# Antibody mutations against Escherichia coli YdaQ

The antibody Fv described here covered a surface of YdaQ, an uncharacterized Escherichia coli protein, made up of a largely polar helix, a neighboring hydrophobic patch and a cluster of basic side chains. All structures and binding outcomes below were predicted from modeled complexes, and none was measured.

Target sequence: MAQVIFNEEWMVEYGLMLRTGLGARQIEAYRQNCWVEGFHFKRVSPLGKPDSKRGIIWYNYPKINQFIKDS

Starting design: VH: QVQLVQSGAEVKKPGASVKVSCKAFGYTSIFSLIHWVRQAPGQGLEWVGWIYLYYDMTNYAQKFQGRVTMTRDTSISTAYMELSRLRSDDTAVYYCARPDLSGDFHFIWGQGTMVTVSS VL: DIQMTQSPSSVSASVGDRVTIACRASESIKTSLNWYQQRPGKAPQLLIYAASNLQSGVPSRFSGSGSGTDFTLTINSLQPEDFATYYCQQLYTSDWTFGGGTKLEIK

Modelled complex:
């Protein structure tokens, strides 16, 4: 039986707030200025198709945690 | 506190290339985006693209894809934008902009670099 | 990309007047909207961030409101130094887009 190890853990803004202790405005500032779409976060359409015009933002927690460590 | 100083004005002929620099002075983080925005005389602001100083990542507006290249040298806190195959409608002031995270969502803009493309 | 429609394109007003400038996004940007003032020959300067928050050092006669797709910048009691062009900007996505600008002329 093969073991798969995942380096990704995706959460929406509220989950990220709970996990990191960051406020919503702080997350917004990081997303706008320091985090990269397609790397630290992505937008997911309700229909499952990527669309930069719409979608819920999902954050890659391990990538954000590494950003906090490195910066 | 943070200051962005851009390279001087350039006059170019159609078909040439231009490379504009943007050097940061003061405390800055290499873990941020640097945006480039241009403004043709008497016109509005137009986003050209961004470069990430730390990662090897860029994102260009579709209009400039294939003609713009953004680079950086983090050892001297400098970002560069090169625009090739210049046309007269590339005549504009080119700004770099960088977030100042020391306060409430400040963006620090460079003073601008005038690029004139004339035959 | 997210289109920003700004109106009016120009306005002429007197000192002391109240001026309102509108900005509409083609889709919801929540509150990820900045307002800039640009004086002739200068880089844009931030007035309002996150739709309604006044930047430090900006006079209180400036205010912003709105969320989603419809936003306004209001200048109460217009002053001579407010002659400038005003731009809205979305930063909900990293591919920034700007409104077409509103040129404010003081009579």
């Amino acid at each position: 039986m093969a073991q798969v190890i995942f380096n990704e853990e995706w959460m929406v803004e509220y989950g990220l707030m709970l996990r990191t202790g960051l406020g919503a405005r702080q997350i917004e500032a990081y997303r706008q200025n320091c985090w990269v779409e397609g790397f630290h976060f992505k937008r997911v359409s309700p229909l499952g198709k990527p669309d930069s015009k719409r979608g819920i933002i999902w954050y890659n927690y391990p990538k954000i945690n590494q950003f906090i460590k490195d910066s | 506190q943070v200051q962005l100083v851009q390279s001087g004005a350039e006059v170019k002929k159609p078909g040439a290339s231009v490379k504009v620099s943007c050097k940061a002075f003061g405390y800055t983080s290499i873990f941020s985006l640097i945006h480039w925005v241009r403004q043709a005389p008497g016109q509005g602001l137009e986003w050209v693209g961004w470069i990430y100083l730390y990662y090897d990542m860029t994102n260009y507006a579709q209009k400039f894809q294939g003609r713009v290249t953004m680079t950086r040298d983090t050892s001297i806190s400098t970002a560069y934008m090169e625009l090739s195959r210049l046309r007269s409608d590339d005549t504009a002031v080119y700004y770099c902009a960088r977030p100042d995270l020391s306060g409430d969502f400040h963006f620090i803009w460079g003073q601008g670099t005038m690029v004139t493309v004339s035959s | 990309d997210i289109q920003m429609t700004q109106s009016p394109s120009s306005v002429s007003a007197s000192v002391g007047d109240r001026v309102t400038i509108a900005c509409r996004a083609s889709e919801s940007i929540k509150t990820s909207l900045n307002w800039y003032q640009q004086r002739p020959g200068k880089a844009p300067q931030l007035l309002i961030y996150a739709a309604s928050n006044l930047q430090s050092g900006v006079p209180s006669r400036f205010s912003g409101s709105g969320s989603g797709t419809d936003f306004t910048l209001t200048i109460n009691s217009l002053q001579p130094e407010d002659f400038a062009t005003y731009y809205c900007q979305q930063l909900y996505t990293s591919d920034w887009t700007f409104g077409g600008g509103t040129k404010l002329e003081i009579k």

HC and LC mark the antibody's heavy and light chains, and residues without either label belong to the target. Numbering is sequential along each chain and follows no antibody scheme.

At the start, HC Phe31 lay against target Phe67, Asp70 and Ser71, while CDR-H2 covered Cys34, Val36, Phe39 and His40. CDR-H3 met the helix at Ala29, Asn33 and Cys34. The light chain reached Glu28, Gln32 and the basic residues Arg43, Lys53 and Arg54.

## 1. LC Ala50Arg

The prediction for LC Ala50Arg was essentially unchanged binding. The CDR-L2 alanine had made no stable contact, whereas arginine rested against target Arg25. Repulsion between the two positive charges may have offset the added packing. The starting design was kept.

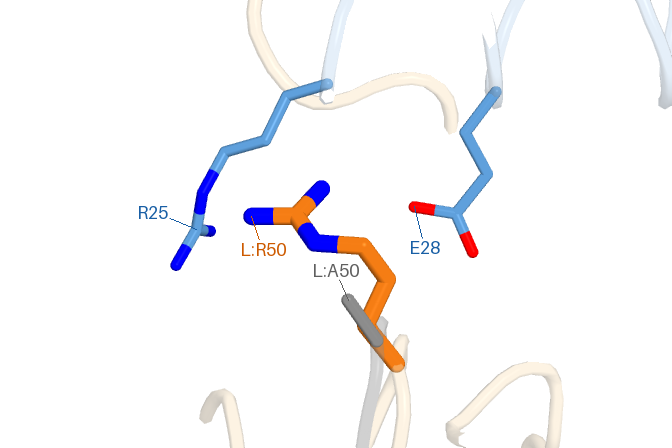
LC Ala50Arg is shown near target Arg25 and Glu28, with the old side chain gray, the new one orange and target residues blue. Each close-up shows one of several predicted models, with close polar atoms joined by dashes; some don't hold up in repeat predictions, and the text doesn't count them.

## 2. HC Phe31His, HC Leu101Phe and LC Ala50Arg

Our model estimated that HC Phe31His, HC Leu101Phe and LC Ala50Arg together greatly diminished binding. The mutant could not be placed reliably on the target, so its contacts were unknown. A polar histidine may have suited the patch around Phe67 poorly, but no single mutation could be blamed.

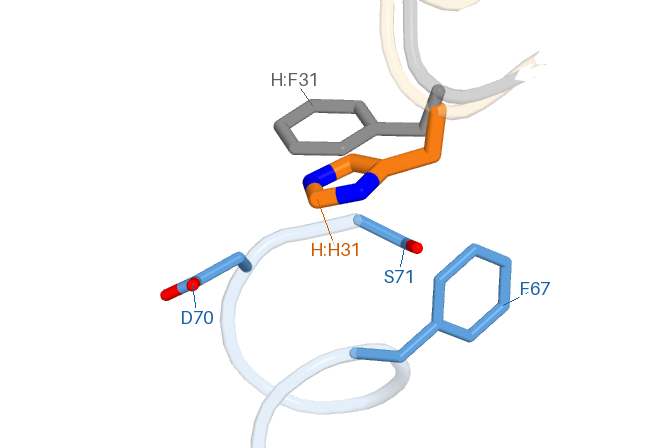
HC Phe31His is shown with target Phe67, Asp70 and Ser71.

## 3. HC Leu101Phe

With HC Leu101Phe alone, affinity was expected to stay about the same. The CDR-H3 leucine had touched target Cys34, and the larger ring also reached Asn33. This extra contact with a polar surface brought no evident benefit, and the mutation was dropped.

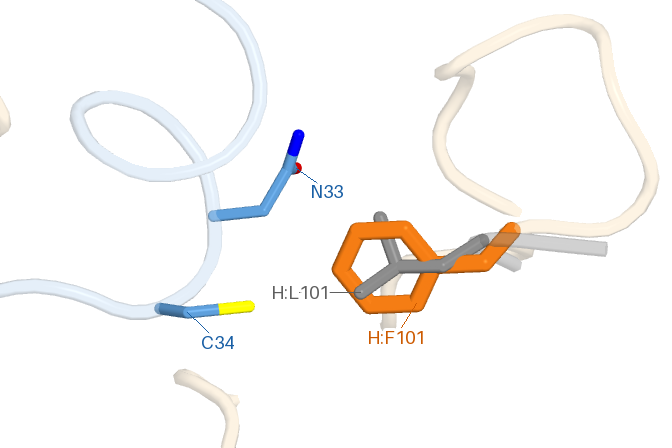
HC Leu101Phe is shown with target Asn33 and Cys34.

## 4. HC Phe31His and HC Asp100Ile

The mutant carrying HC Phe31His and HC Asp100Ile was compared with the starting design, and its predicted binding was far worse. Again, no reliable pose emerged. HC Asp100 had made no stable target contact, so suspicion fell on the histidine shared with mutant 2, although a change in CDR-H3 shape remained possible.

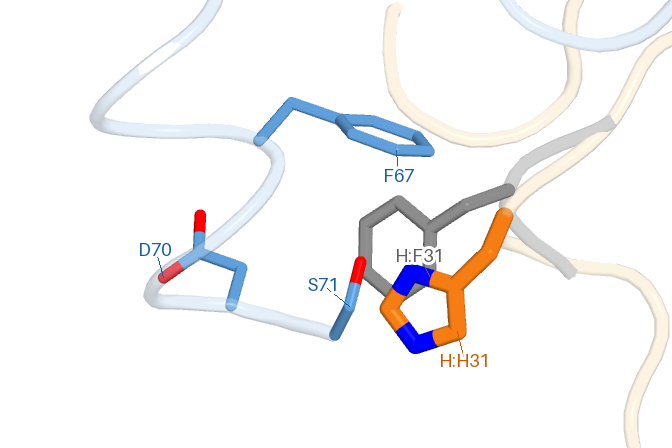
HC Phe31His appears beside target Phe67, Asp70 and Ser71.

## 5. HC Ser32Thr

For HC Ser32Thr, computed binding was roughly flat. The CDR-H1 serine had only grazed target Asn33 and Cys34, while threonine hydrogen-bonded to the Asn33 backbone. HC Asp104 gained a salt bridge to Arg25, but contacts with Glu28, Ala29 and Asn33 were lost elsewhere, perhaps canceling the gains. The starting design remained the best so far.

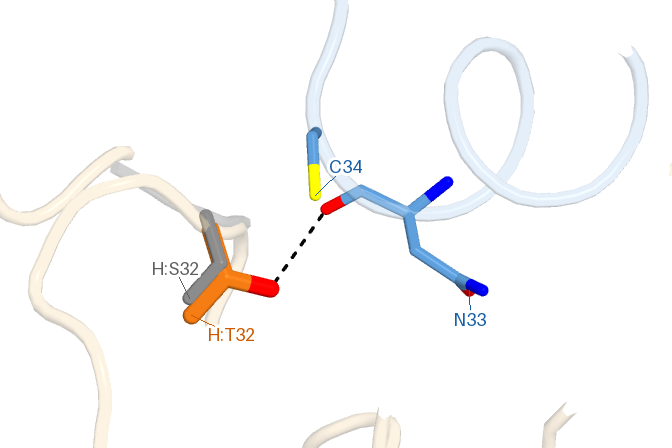
HC Ser32Thr is shown with target Asn33 and Cys34.

## 6. HC Tyr52His, HC Phe105Leu and LC Ala50Arg

Our model estimated that combining HC Tyr52His, HC Phe105Leu and LC Ala50Arg boosted binding. In CDR-H2, histidine kept tyrosine's hydrogen bond to the Cys34 backbone and its contact with Val36, but no longer packed against Cys34. Leucine took over the CDR-H3 contact with Ala29, and arginine again met Arg25.

Nearby, HC Tyr54 and HC Tyr55 gained hydrogen bonds to Asp70 and His40, respectively. The smaller histidine may have let its loop settle more favorably, though its contribution was not isolated. All three mutations were carried forward.

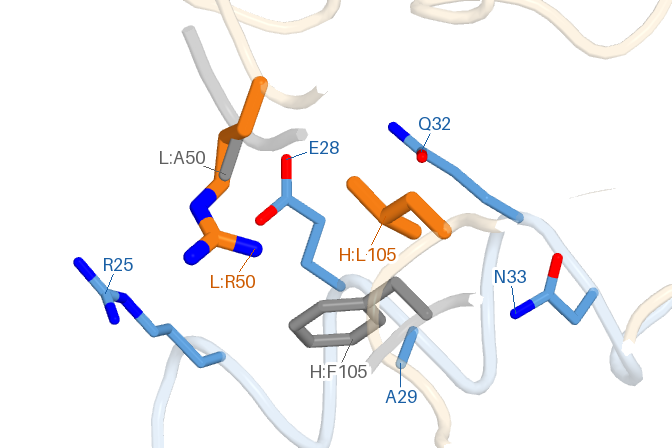
HC Phe105Leu and LC Ala50Arg are shown with target Arg25, Glu28, Ala29, Gln32 and Asn33.

## 7. HC Ser32Thr and HC Ile34Ser

With HC Ser32Thr and HC Ile34Ser added, affinity was expected to increase. The contacts did not explain why. HC position 32 still only brushed Asn33 and Cys34, HC position 34 had no stable target contact before or after, and HC Tyr54 lost its hold on Asp70. Both CDR-H1 mutations joined the best design so far.

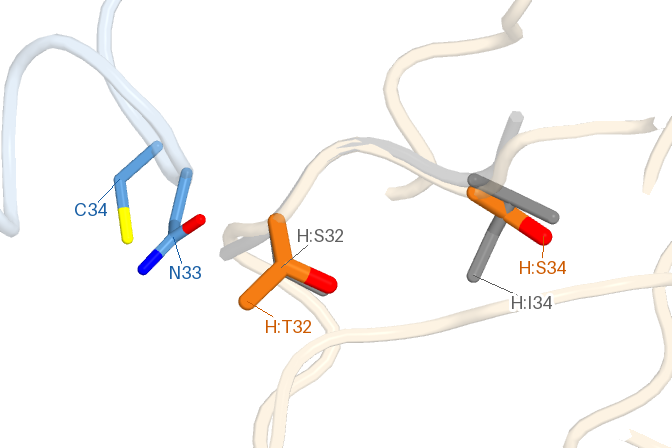
HC Ser32Thr and HC Ile34Ser are shown with target Asn33 and Cys34.

## 8. HC Met57Ile

Against the best design so far, HC Met57Ile was predicted to bind worse. Methionine had spanned target Val36 and Phe39, while isoleucine held neither, and HC Trp50 also lost Val36. The shorter, branched side chain probably lacked the reach to cover both hydrophobic residues. Methionine was retained.

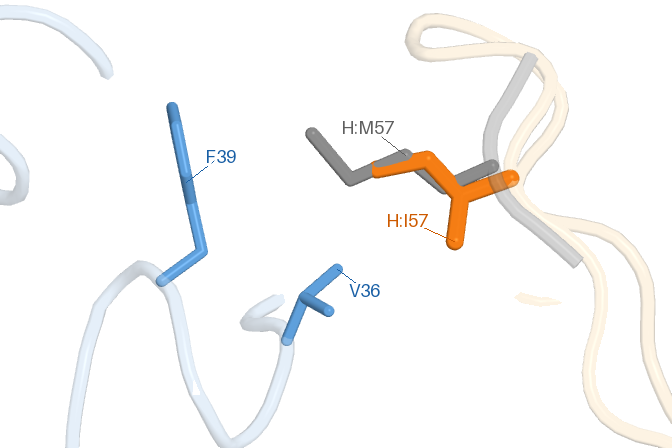
HC Met57Ile is shown with target Val36 and Phe39.

## 9. LC Thr93Asp

The prediction for LC Thr93Asp was a steep fall in binding. The CDR-L3 threonine had rested on target Lys53. Aspartate instead formed a salt bridge with Arg43, and LC Ile2 and LC Glu27 also let go of Lys53. Stripping water from a carboxylate may have cost more than the salt bridge returned. The mutation was discarded.

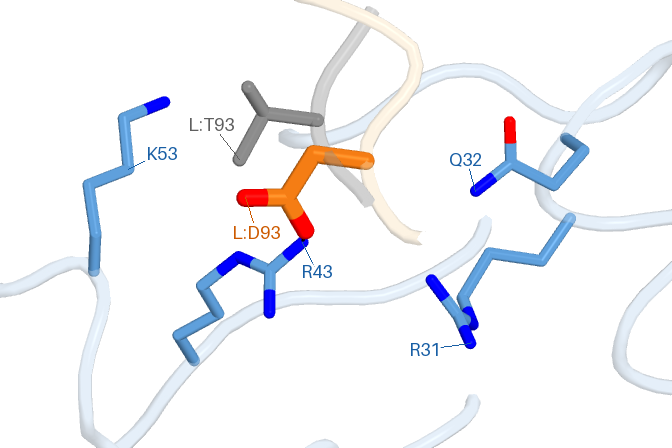
LC Thr93Asp is shown with target Arg31, Gln32, Arg43 and Lys53.

## 10. HC Met57Ile and HC Pro99Ala

Our model estimated that HC Met57Ile with HC Pro99Ala diminished binding. Alanine preserved proline's contact with Asn33, but isoleucine reached only Val36, which HC Trp50 again lost. As in mutant 8, poorer coverage of the hydrophobic patch was a plausible cause. Neither mutation was kept.

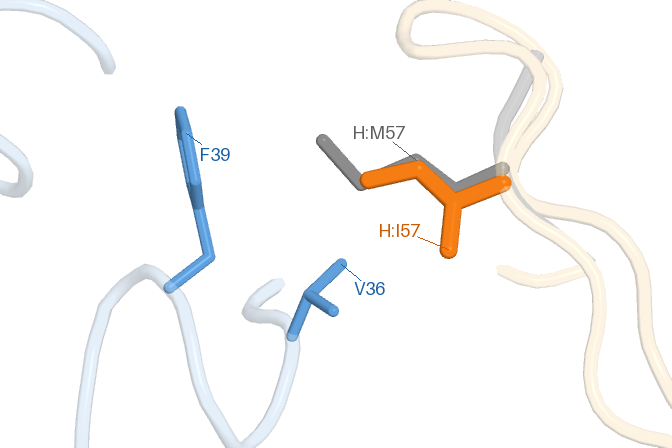
HC Met57Ile appears beside target Val36 and Phe39.

## 11. HC Phe31Val

With HC Phe31Val, affinity was expected to decrease sharply. Valine still touched target Phe67 but fell short of Asp70 and Ser71. Together with the HC Phe31His mutants, this suggested that the site needed a side chain both large and nonpolar. Phenylalanine stayed.

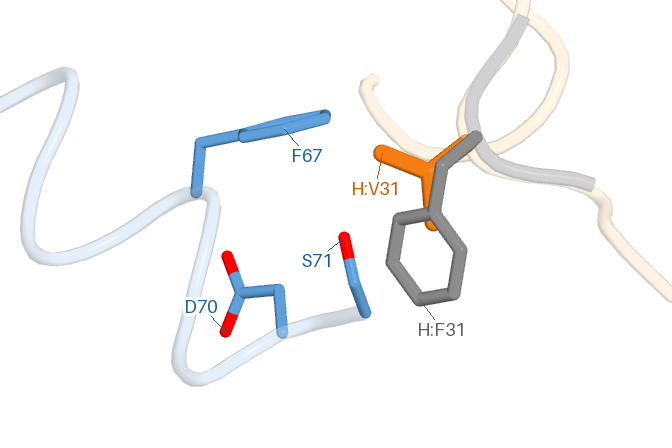
HC Phe31Val is shown with target Phe67, Asp70 and Ser71.

## 12. HC Tyr55Leu, HC Met57Ile and HC Leu105Phe

The mutant combining HC Tyr55Leu, HC Met57Ile and HC Leu105Phe had worse computed binding than the best design so far. HC Tyr55 had contacted Phe39, His40 and Phe67, with a hydrogen bond to His40. Its replacement touched only Phe39, as did HC Ile57. The restored HC Phe105 lay against Arg25 and Ala29, where leucine had made only glancing contact with the helix, but this apparently did not compensate. All three were dropped.

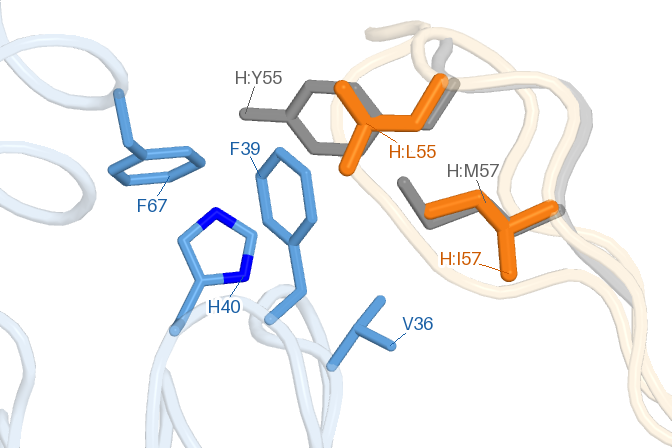
HC Tyr55Leu and HC Met57Ile are shown with target Val36, Phe39, His40 and Phe67.

## 13. HC His52Trp and LC Thr93Asp

For HC His52Trp with LC Thr93Asp, predicted binding was far lower. The antibody adopted a different pose. Tryptophan met Thr20, Asn65 and Ile68 instead of Cys34 and Val36, and aspartate hydrogen-bonded to Gln26 in place of the Lys53 contact. Tryptophan may have been too bulky for the original site, but the aspartate had already been harmful alone. Neither was retained.

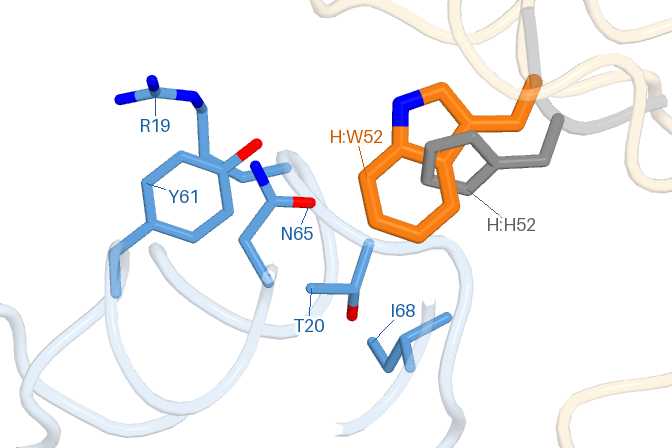
HC His52Trp is shown with target Arg19, Thr20, Tyr61, Asn65 and Ile68, with the old binder superimposed on the new pose.

## 14. HC His52Tyr and LC Arg50Ala

Our model estimated that the reversions HC His52Tyr and LC Arg50Ala greatly diminished binding. Tyrosine kept the hydrogen bond to Cys34, but HC Tyr55 lost its bond to His40 and its contact with Phe67. Alanine scarcely reached Arg25. Because LC Ala50Arg alone had been neutral, HC His52 seemed the likelier contributor, though the two may have acted together. Both reversions were rejected.

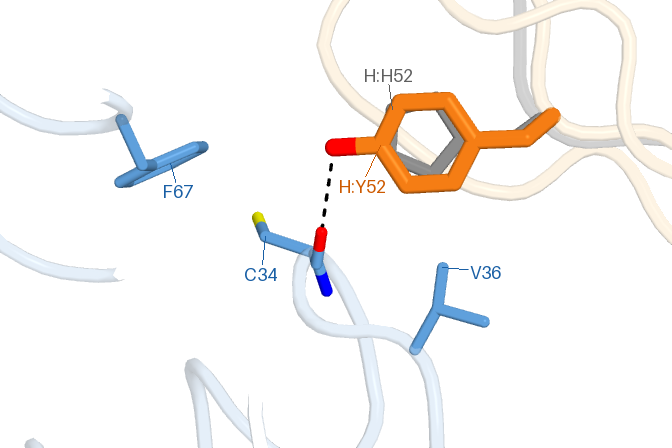
HC His52Tyr is shown with target Cys34, Val36 and Phe67.

## 15. LC Tyr92Trp

With LC Tyr92Trp, affinity was expected to increase slightly. This CDR-L3 position kept its backbone hydrogen bond to Arg43 but gave up tyrosine's side-chain contacts there. Tryptophan instead hydrogen-bonded to the Lys53 backbone and lay against Ile57, probably helped by its ring NH and broader nonpolar face. The mutation was carried forward.

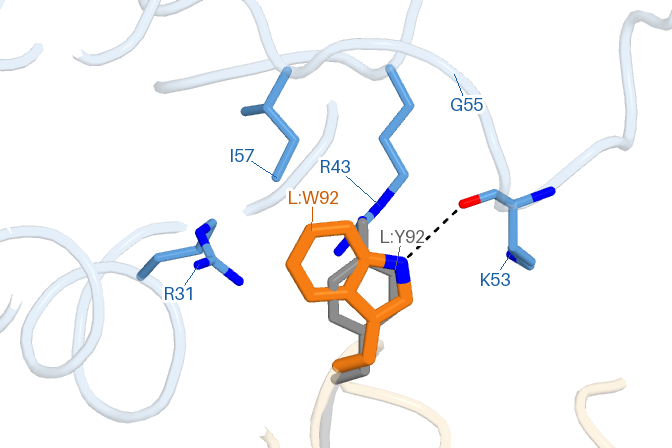
LC Tyr92Trp is shown with target Arg31, Arg43, Lys53, Gly55 and Ile57.

## 16. HC Phe107Lys and LC Thr93Tyr

The mutant with HC Phe107Lys and LC Thr93Tyr was judged about equivalent in predicted binding to the best design so far. Lysine replaced packing against Asn33 with a hydrogen bond, and tyrosine leaned on Arg43 instead of Lys53. LC Ile2 and LC Glu27 also lost Lys53, while the latter gained a salt bridge to Arg54. These exchanges apparently balanced, and neither mutation was kept.

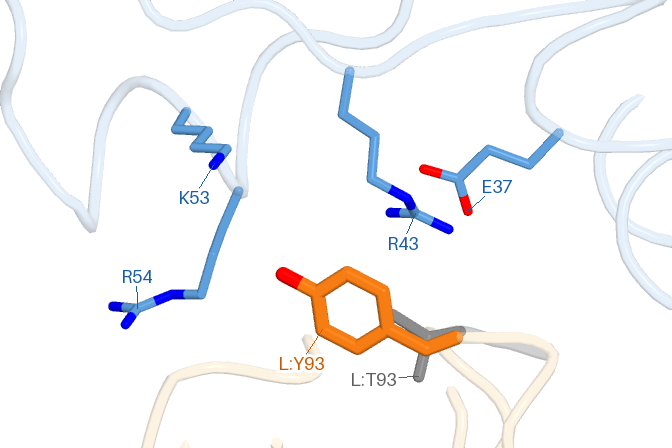
LC Thr93Tyr is shown with target Glu37, Arg43, Lys53 and Arg54.

## Final design

Mutant 15 was the best overall, carrying HC Ser32Thr, HC Ile34Ser, HC Tyr52His, HC Phe105Leu, LC Ala50Arg and LC Tyr92Trp. It was predicted to bind far better than the starting design, with moderate confidence in the modeled interface.

Final sequence: VH: QVQLVQSGAEVKKPGASVKVSCKAFGYTSIFTLSHWVRQAPGQGLEWVGWIHLYYDMTNYAQKFQGRVTMTRDTSISTAYMELSRLRSDDTAVYYCARPDLSGDLHFIWGQGTMVTVSS VL: DIQMTQSPSSVSASVGDRVTIACRASESIKTSLNWYQQRPGKAPQLLIYRASNLQSGVPSRFSGSGSGTDFTLTINSLQPEDFATYYCQQLWTSDWTFGGGTKLEIK

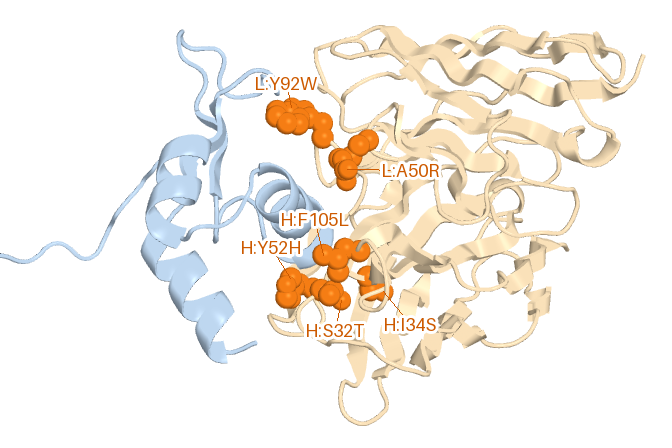
The final complex is shown with the target pale blue, the binder pale orange and side chains that differ from the start as orange spheres.

## What YdaQ wants from a binder

The predictions favored broad coverage of the hydrophobic patch. That meant a large nonpolar ring at HC 31 against Phe67, a long, flexible methionine at HC 57 across Val36 and Phe39, and probably tyrosine at HC 55 to pack and hydrogen-bond at His40. They also favored a compact histidine at HC 52, bonded to the Cys34 backbone, in combination with LC Arg50. Tryptophan at LC 92, reaching Ile57, added a little, and the pairing of HC Thr32 with HC Ser34 helped for unclear reasons.

The predictions argued against valine at HC 31, isoleucine at HC 57 and aspartate at LC 93, despite the latter's salt bridge. Histidine at HC 31, tryptophan at HC 52 and leucine at HC 55 also looked unfavorable, although each was tried only alongside other mutations.